User: The target is a DUF3562 domain-containing protein from Microbacteriaceae, or possibly one domain of it: MDSKQEKNAVDDVVRRLEVRYADLPTGRVKSVVTECHGSLSDKPIRDFIPVLVEHAARSQLRAERDAAPFEAPHAA
The starting antibody Fv is: VH: EVQLQQSGAELVRPGALVKLSCKASGFDFSYLSIHWVKQRPEQGLEWIGWIILFFGEIIYDPRFRGKASITADTSSNTAYLQLSSLTSEDAAVYYCATGDPDSLDLLEYWGQGTTLTVSA VL: DIQMTQSPSSLFASLGGKVTITCKASQDIFGDVAWFQHKPGKGPRLLIHYASSLQPGIPSRFSGSGSGRDYSFSISNLEPEDIATYYCLQYDDLYTFGGGTKLEIK

Structure prediction before any mutation:
């Protein structure tokens, strides 16, 4: 899998997960997927990166949805 | 193409501990997820948990926390299911299963099953 | 925890006929449902994943459909080899099997 194919496959992960987690803030799914994808940038075997990214991102997004949105206790 | 070979039948006493094995071949073990499933005739299939080797992630169904312990040995391409404090409720056929290498979530390939008998 | 309610628990059908099995999830699972065939003395066999996608080598007389919380699995043109117990499995959050449906052919 070359880098263009990998990017396209990861973009597909974003699209699938945006449907599934539509109740999360706009852009949150893409942010999580991008972070998971970046964390695997040093792995030499790239053929399974989109599958691994999807798993990691789903795990984090599921936890955020299940926790229900709450206001941060304080920012300052 | 992924093949899973499970250890042989076990006959154990109540209160004992047993360790079942599942050896994978036909693909790089570090990219597999190994699931464990319990089958009793009257209760059907029950998912116990899984290990994802790439992430070192182990997750259990809440009903099996404290009963089951899943581990793996990458040098032998083998996953293990340990069951503790055995009772008659643990007597079952235990399967391991894994997916095609490009899907972690599918239970496409299954071992032959290991029968566990618990007797006084 | 996502629960899967599978109906019916048993079926009797005729050769060449059609049967339909349903699974209802306790929450939306977004098509993350698989269907398995289980025969005595063998490991389960994956037939369908992602609600409707047939596994390679599975005959087209097996089908799946559904969305949201409600999913169906059908076998048309029933053959003697279809005698088995069938299970749904949700894999949206952890993994939960339905209770199973024992299919017998008269």
């Amino acid at each position: 899998m070359d880098s263009k194919q990998e990017k396209n496959a990861v973009d597909d992960v974003v699209r699938r997960l945006e449907v599934r987690y539509a109740d999360l803030p706009t852009g949150r799914v893409k942010s999580v997927v991008t972070e998971c994808h970046g964390s695997l940038s040093d792995k030499p075997i790239r053929d399974f990166i989109p599958v691994l990214v999807e798993h990691a991102a789903r795990s984090q997004l599921r936890a955020e949805r299940d926790a229900a949105p709450f206001e941060a206790p304080h920012a300052a | 193409e992924v093949q899973l070979q499970q250890s042989g039948a076990e006959l154990v006493r109540p209160g004992a501990l047993v360790k079942l094995s599942c050896k994978a071949s036909g693909f790089d073990f570090s990219y597999l997820s190994i699931h464990w499933v319990k089958q009793r005739p009257e209760q059907g299939l029950e998912w116990i948990g899984w290990i994802i080797l790439f992430f070192g992630e182990i997750i259990y169904d809440p009903r099996f926390r404290g009963k089951a312990s899943i581990t793996a040995d990458t040098s032998s391409n083998t996953a293990y299911l340990q069951l503790s404090s055995l009772t008659s409720e643990d007597a079952a056929v235990y399967y391991c299963a894994t997916g095609d290498p490009d899907s972690l979530d599918l239970l496409e390939y299954w071992g032959q099953g290991t029968t566990l008998t618990v007797s006084a | 925890d996502i629960q899967m309610t599978q109906s019916p628990s048993s079926l009797f059908a005729s050769l060449g006929g059609k049967v339909t099995i349903t699974c209802k999830a306790s929450q939306d699972i977004f098509g993350d449902v698989a269907w398995f065939q289980h025969k005595p003395g063998k490991g389960p066999r994956l037939l369908i994943h992602y609600a409707s996608s047939l596994q390679p080598g599975i005959p087209s007389r097996f089908s799946g459909s559904g969305s949201g919380r409600d999913y169906s699995f059908s076998i048309s043109n029933l053959e003697p080899e279809d005698i088995a117990t069938y299970y749904c499995l949700q894999y949206d959050d952890l993994y939960t099997f339905g209770g199973g449906t024992k299919l017998e052919i008269k």
Where do they meet?

Advisor: The site is mostly helical. VH covers a hydrophobic patch around target Phe48, Val51 and Leu52, along with His55, while VL faces target Arg20, Arg58 and Arg62. Numbering is sequential along each chain. However plausible, all structures and binding effects here are computed, not measured.

User: VH Tyr31 rests against target Ile45, Phe48 and Leu52, and VH Phe55 against Leu52, His55 and Ala56. What do p.Tyr31His and p.Phe55Pro do?

Advisor: This design is expected to be a far weaker binder, so the starting Fv remains the template, the best design so far. No reliable pose emerges. Losing aromatic surface may hurt, and proline may distort CDR-H2, but the effects cannot be separated.

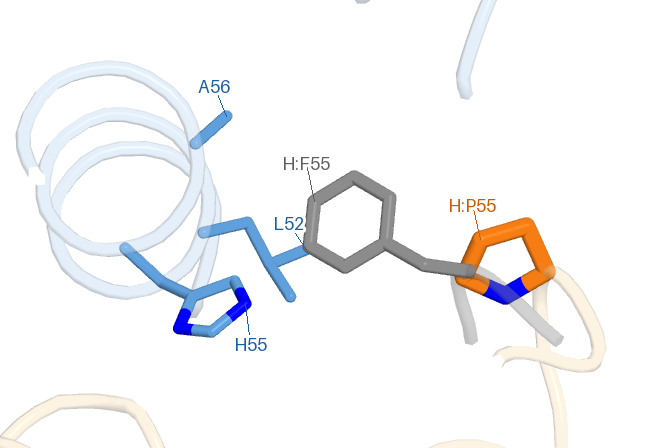
VH p.Phe55Pro is overlaid on the earlier pose, with the old side chain gray, the new one orange, and target Leu52, His55 and Ala56 blue. Here and below, any dashes link polar atoms that lie close in one sampled model; a bond that most other predictions lack is treated as absent in the text.

User: VL Phe30 lies against target Arg20. What about p.Phe30Ile?

Advisor: A weaker binder is expected, and the template stays. The new pose is uncertain, but a flat ring probably suits arginine's guanidinium group better than a branched aliphatic chain does.

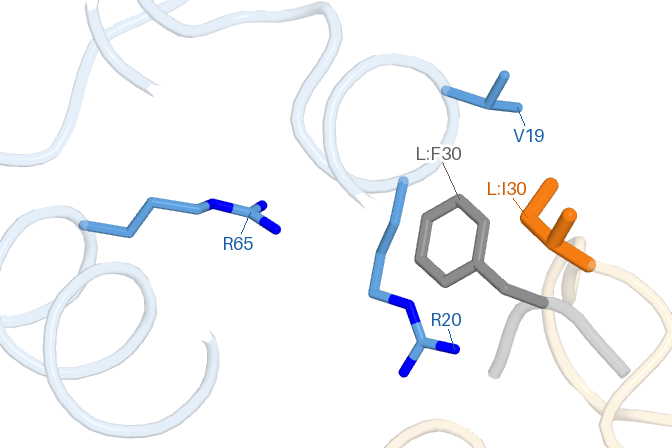
VL p.Phe30Ile is shown with target Val19, Arg20 and Arg65.

User: Suppose that position takes VL p.Phe30Tyr, while VH p.Phe27Leu replaces a ring touching target Phe48?

Advisor: The pair is expected to give a weaker binder and is dropped. VL Tyr30 touches target Arg20 and Arg65, but VH Leu27 makes no lasting contact, and VL Asp92 loses its backbone hydrogen bond to target Arg58. Since tyrosine preserves the ring, the lost Phe48 contact seems the likelier cause.

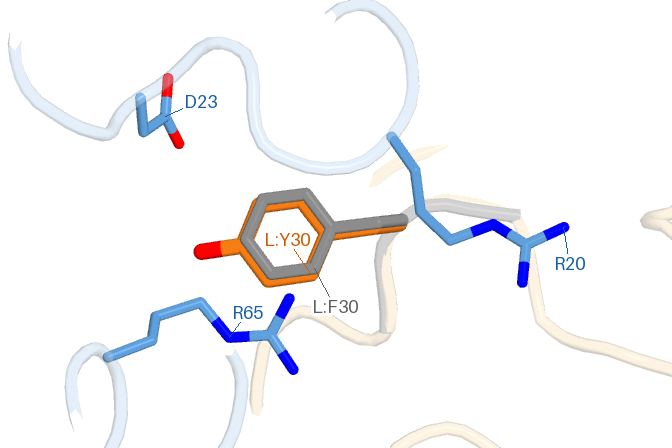
VL p.Phe30Tyr appears with target Arg20, Asp23 and Arg65, the old binder overlaid on the new pose.

User: VH Asp102 touches target Phe48, and VH Leu104 touches Val51 and His55. How do p.Asp102Gly and p.Leu104Ile fare?

Advisor: Predicted binding is about the same, leaving the template unchanged. VH Ile104 keeps both contacts, while Gly102 only grazes target Phe48 and Val51. This suggests the aspartate contributes little.

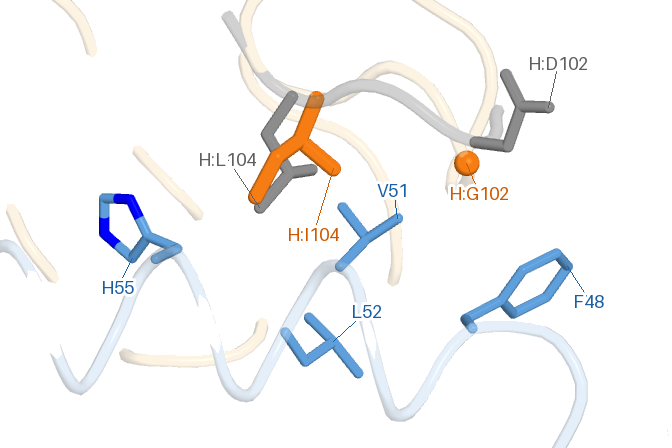
VH p.Leu104Ile and p.Asp102Gly are drawn with target Phe48, Val51, Leu52 and His55.

User: VH Glu57 hydrogen-bonds to target His55, and VL Asp32 forms salt bridges with Arg20 and Arg58. What follows from VH p.Glu57Trp with VL p.Asp32Tyr?

Advisor: The result is expected to be a weaker binder and is not kept. Its placement is unresolved. Large rings may crowd sites where the acids make polar contacts, though either edit could be responsible.

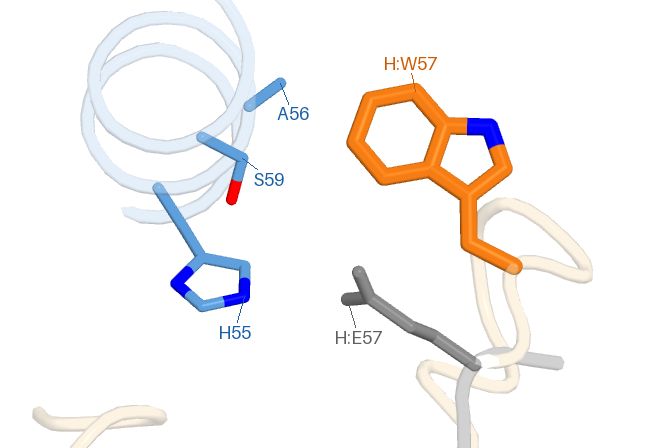
VH p.Glu57Trp is shown with target His55, Ala56 and Ser59.

User: VH Ile52 also touches target His55. What if p.Ile52Val joins VH p.Leu104Phe, at the position touching Val51 and His55?

Advisor: This is expected to be a stronger binder and becomes the template. Both positions keep their partners, although VH Asp105 loses a salt bridge to target Arg58. Phenylalanine may cover the patch more fully, but the smaller valine could also contribute.

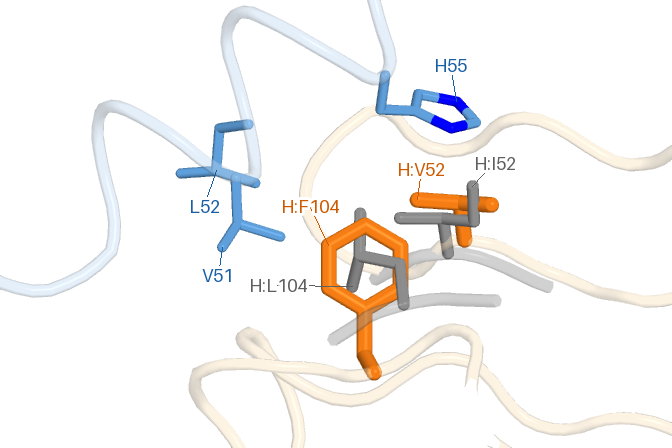
VH p.Leu104Phe and p.Ile52Val appear beside target Val51, Leu52 and His55.

User: Neither VH Ser33 nor VL Leu94 consistently touches the target. What about VH p.Ser33Asn with VL p.Leu94Gly?

Advisor: Together they are expected to make a stronger binder, and both carry forward. Neither new residue holds a target contact, but VH Phe104 now reaches target Leu52, while VH Asp102 leaves Phe48. The loops may settle differently; the contacts give no clear explanation.

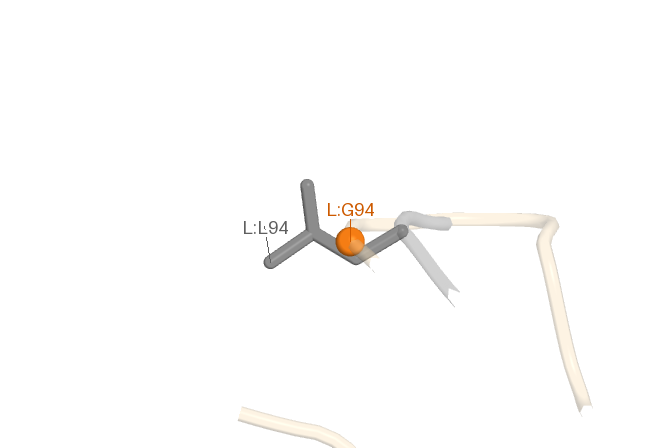
VL p.Leu94Gly is shown with no target residue near enough to draw.

User: VH Gly99 likewise has no regular partner on the target. What does p.Gly99Ser do alone?

Advisor: The design is expected to be a stronger binder, so the serine joins the template. It has no stable target contact either, but VH Asp102 regains target Phe48 and VH Phe104 loses Leu52. Serine is less flexible than glycine and may steady CDR-H3.

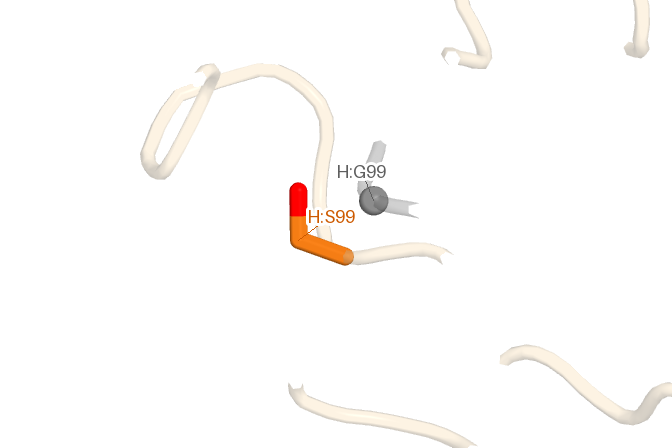
VH p.Gly99Ser is shown without any target residue in drawing range.

User: How about VH p.Phe27Ile and p.Glu57Val, changing the ring on target Phe48 and the acid bonded to His55?

Advisor: A far weaker binder is expected, and neither edit stays. The complex has no dependable pose. Valine's side chain cannot hydrogen-bond and isoleucine has no ring, so two separate anchors may go at once.

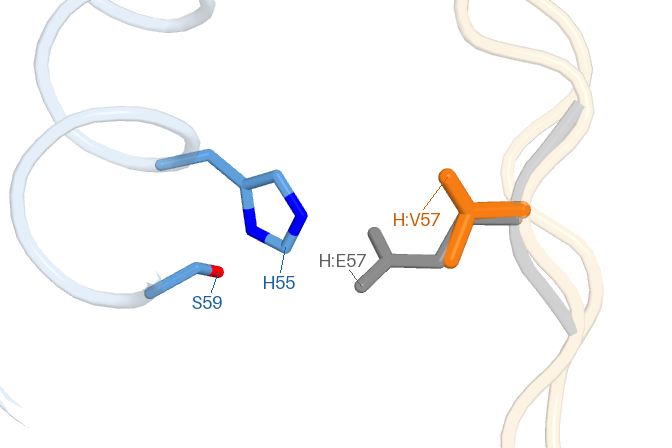
VH p.Glu57Val is superimposed on the earlier pose, with target His55 and Ser59.

User: VH Trp50 leans on target His55, and VH Pro101 on Phe48. What happens with p.Trp50Thr and p.Pro101Trp?

Advisor: This design is expected to be a far weaker binder, so the template stands. Neither replacement maintains a target contact, although VH Phe104 picks up target Leu52. Reduced packing around both target rings is the likely cost.

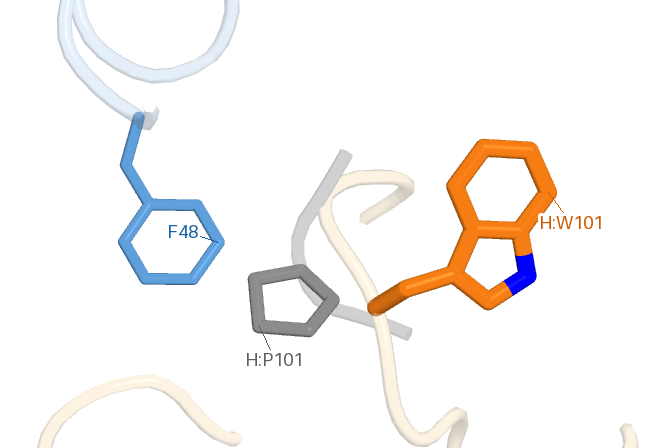
VH p.Pro101Trp is drawn with target Phe48.

User: In the current template, VH Asp105 again forms a salt bridge with target Arg58. And p.Asp105Asn?

Advisor: It is expected to be a comparable binder, and the template keeps aspartate. The neutral asparagine has no persistent target contact, suggesting this bridge adds little.

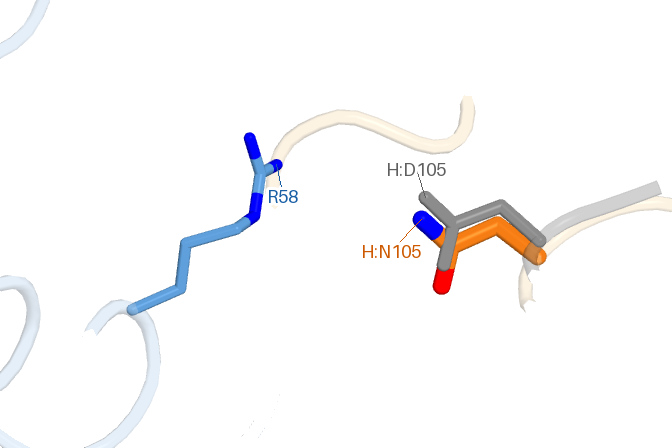
VH p.Asp105Asn appears with target Arg58.

User: What about VL p.Asp32Gln, at the acid bridging target Arg20 and Arg58?

Advisor: Binding is expected to stay about level, and the edit is not adopted. VL Gln32 merely brushes target Arg58, and the VH Asp105 bridge disappears too. These bridges seem dispensable, so the earlier result with VL p.Asp32Tyr more likely reflects tyrosine's bulk or the accompanying VH p.Glu57Trp.

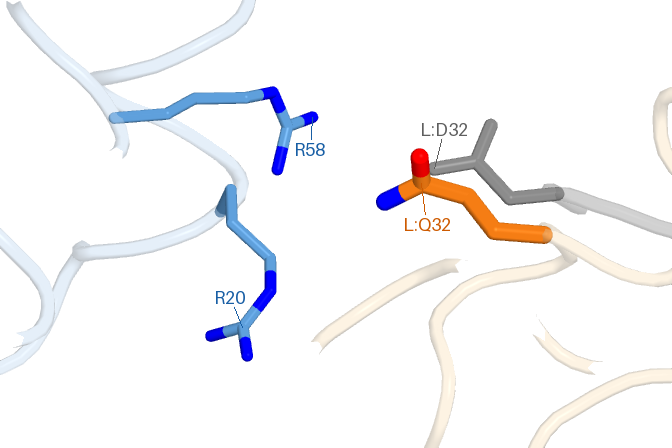
VL p.Asp32Gln is shown with target Arg20 and Arg58.

User: VL Asp92 has salt bridges to target Arg20 and Arg58, plus backbone hydrogen bonds to Arg58 and Arg62. VL Tyr95 has no consistent target contact. What do p.Asp92Glu and p.Tyr95His give?

Advisor: They are expected to give a stronger binder, which becomes the template. VL Glu92 keeps those interactions except the Arg58 salt bridge, and His95 gains no lasting partner. The longer acid might meet target Arg20 more comfortably, or histidine might adjust the loop; the contacts do not settle it.

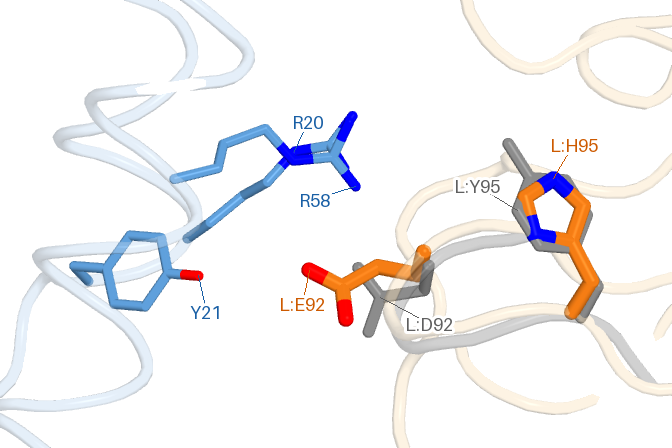
VL p.Asp92Glu and p.Tyr95His are drawn with target Arg20, Tyr21 and Arg58.

User: What if VH p.Glu57Asn changes the hydrogen-bond partner of target His55, and VL p.Ile29Leu a residue without a firm target contact?

Advisor: That is expected to be a far weaker binder and is set aside. VH Asn57 hardly reaches target His55, although VH Phe55 gains contact with Ala56. The shorter, neutral side chain probably cannot replace glutamate's hydrogen bond, but an effect of VL Leu29 remains possible.

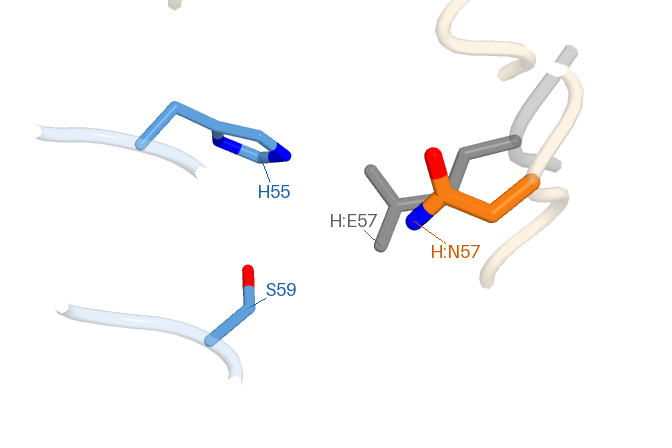
VH p.Glu57Asn appears with target His55 and Ser59.

User: VH Phe104 covers target Val51 and His55, and VL Tyr91 makes a backbone hydrogen bond to Arg58. How do VH p.Phe104Ala and VL p.Tyr91Met compare?

Advisor: The expectation is a weaker binder, so neither is kept. VH Ala104 only skims target Val51, and VL Met91 scarcely meets Arg58. Salt bridges from VH Asp105 to Arg58 and VL Asp32 to Arg20 vanish. New packing of VH Phe55 on target Ala56 and VL Glu92 on Arg20 apparently cannot offset the missing ring and hydrogen bond.

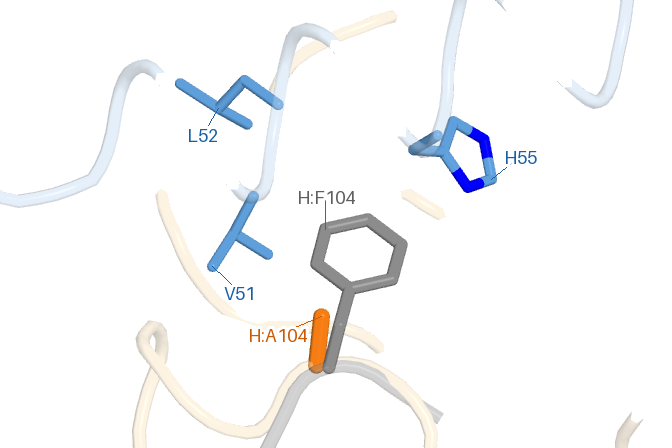
VH p.Phe104Ala is shown with target Val51, Leu52 and His55.

User: Which design is best overall?

Advisor: The current template is expected to be a far stronger binder than the start, with a confidently predicted interface. It carries VH p.Ser33Asn, p.Ile52Val, p.Gly99Ser and p.Leu104Phe, with VL p.Asp92Glu, p.Leu94Gly and p.Tyr95His.
Its sequence is: VH: EVQLQQSGAELVRPGALVKLSCKASGFDFSYLNIHWVKQRPEQGLEWIGWIVLFFGEIIYDPRFRGKASITADTSSNTAYLQLSSLTSEDAAVYYCATSDPDSFDLLEYWGQGTTLTVSA VL: DIQMTQSPSSLFASLGGKVTITCKASQDIFGDVAWFQHKPGKGPRLLIHYASSLQPGIPSRFSGSGSGRDYSFSISNLEPEDIATYYCLQYEDGHTFGGGTKLEIK

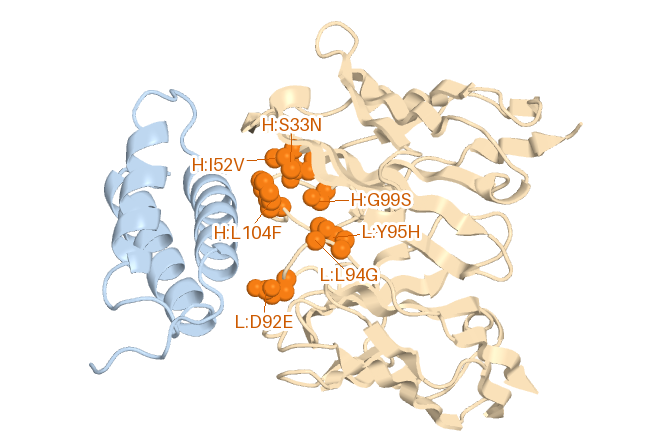
The whole final complex shows the target in pale blue, the binder in pale orange, and side chains that differ from the start as orange spheres.

User: What does this target want from a binder?

Advisor: The predictions favor aromatic cover of the patch around target Phe48, Val51, Leu52 and His55, supplied by VH Phe27, Tyr31, Trp50, Phe54, Phe55 and Phe104. They also favor VH Glu57 bonded to His55, although its replacements all come paired with other edits.

Against the target's arginines, they favor a ring at VL 30, an acid at VL 92, and backbone hydrogen bonds from VL 91 and 92; the charges at VL 32 and VH 105 each appear optional. Behind the interface, they favor VH Ser99, and VH Asn33 together with VL Gly94. They argue against swapping contacting rings for smaller or aliphatic residues, and against the combinations placing proline at VH 55 or tryptophan at VH 57 or 101.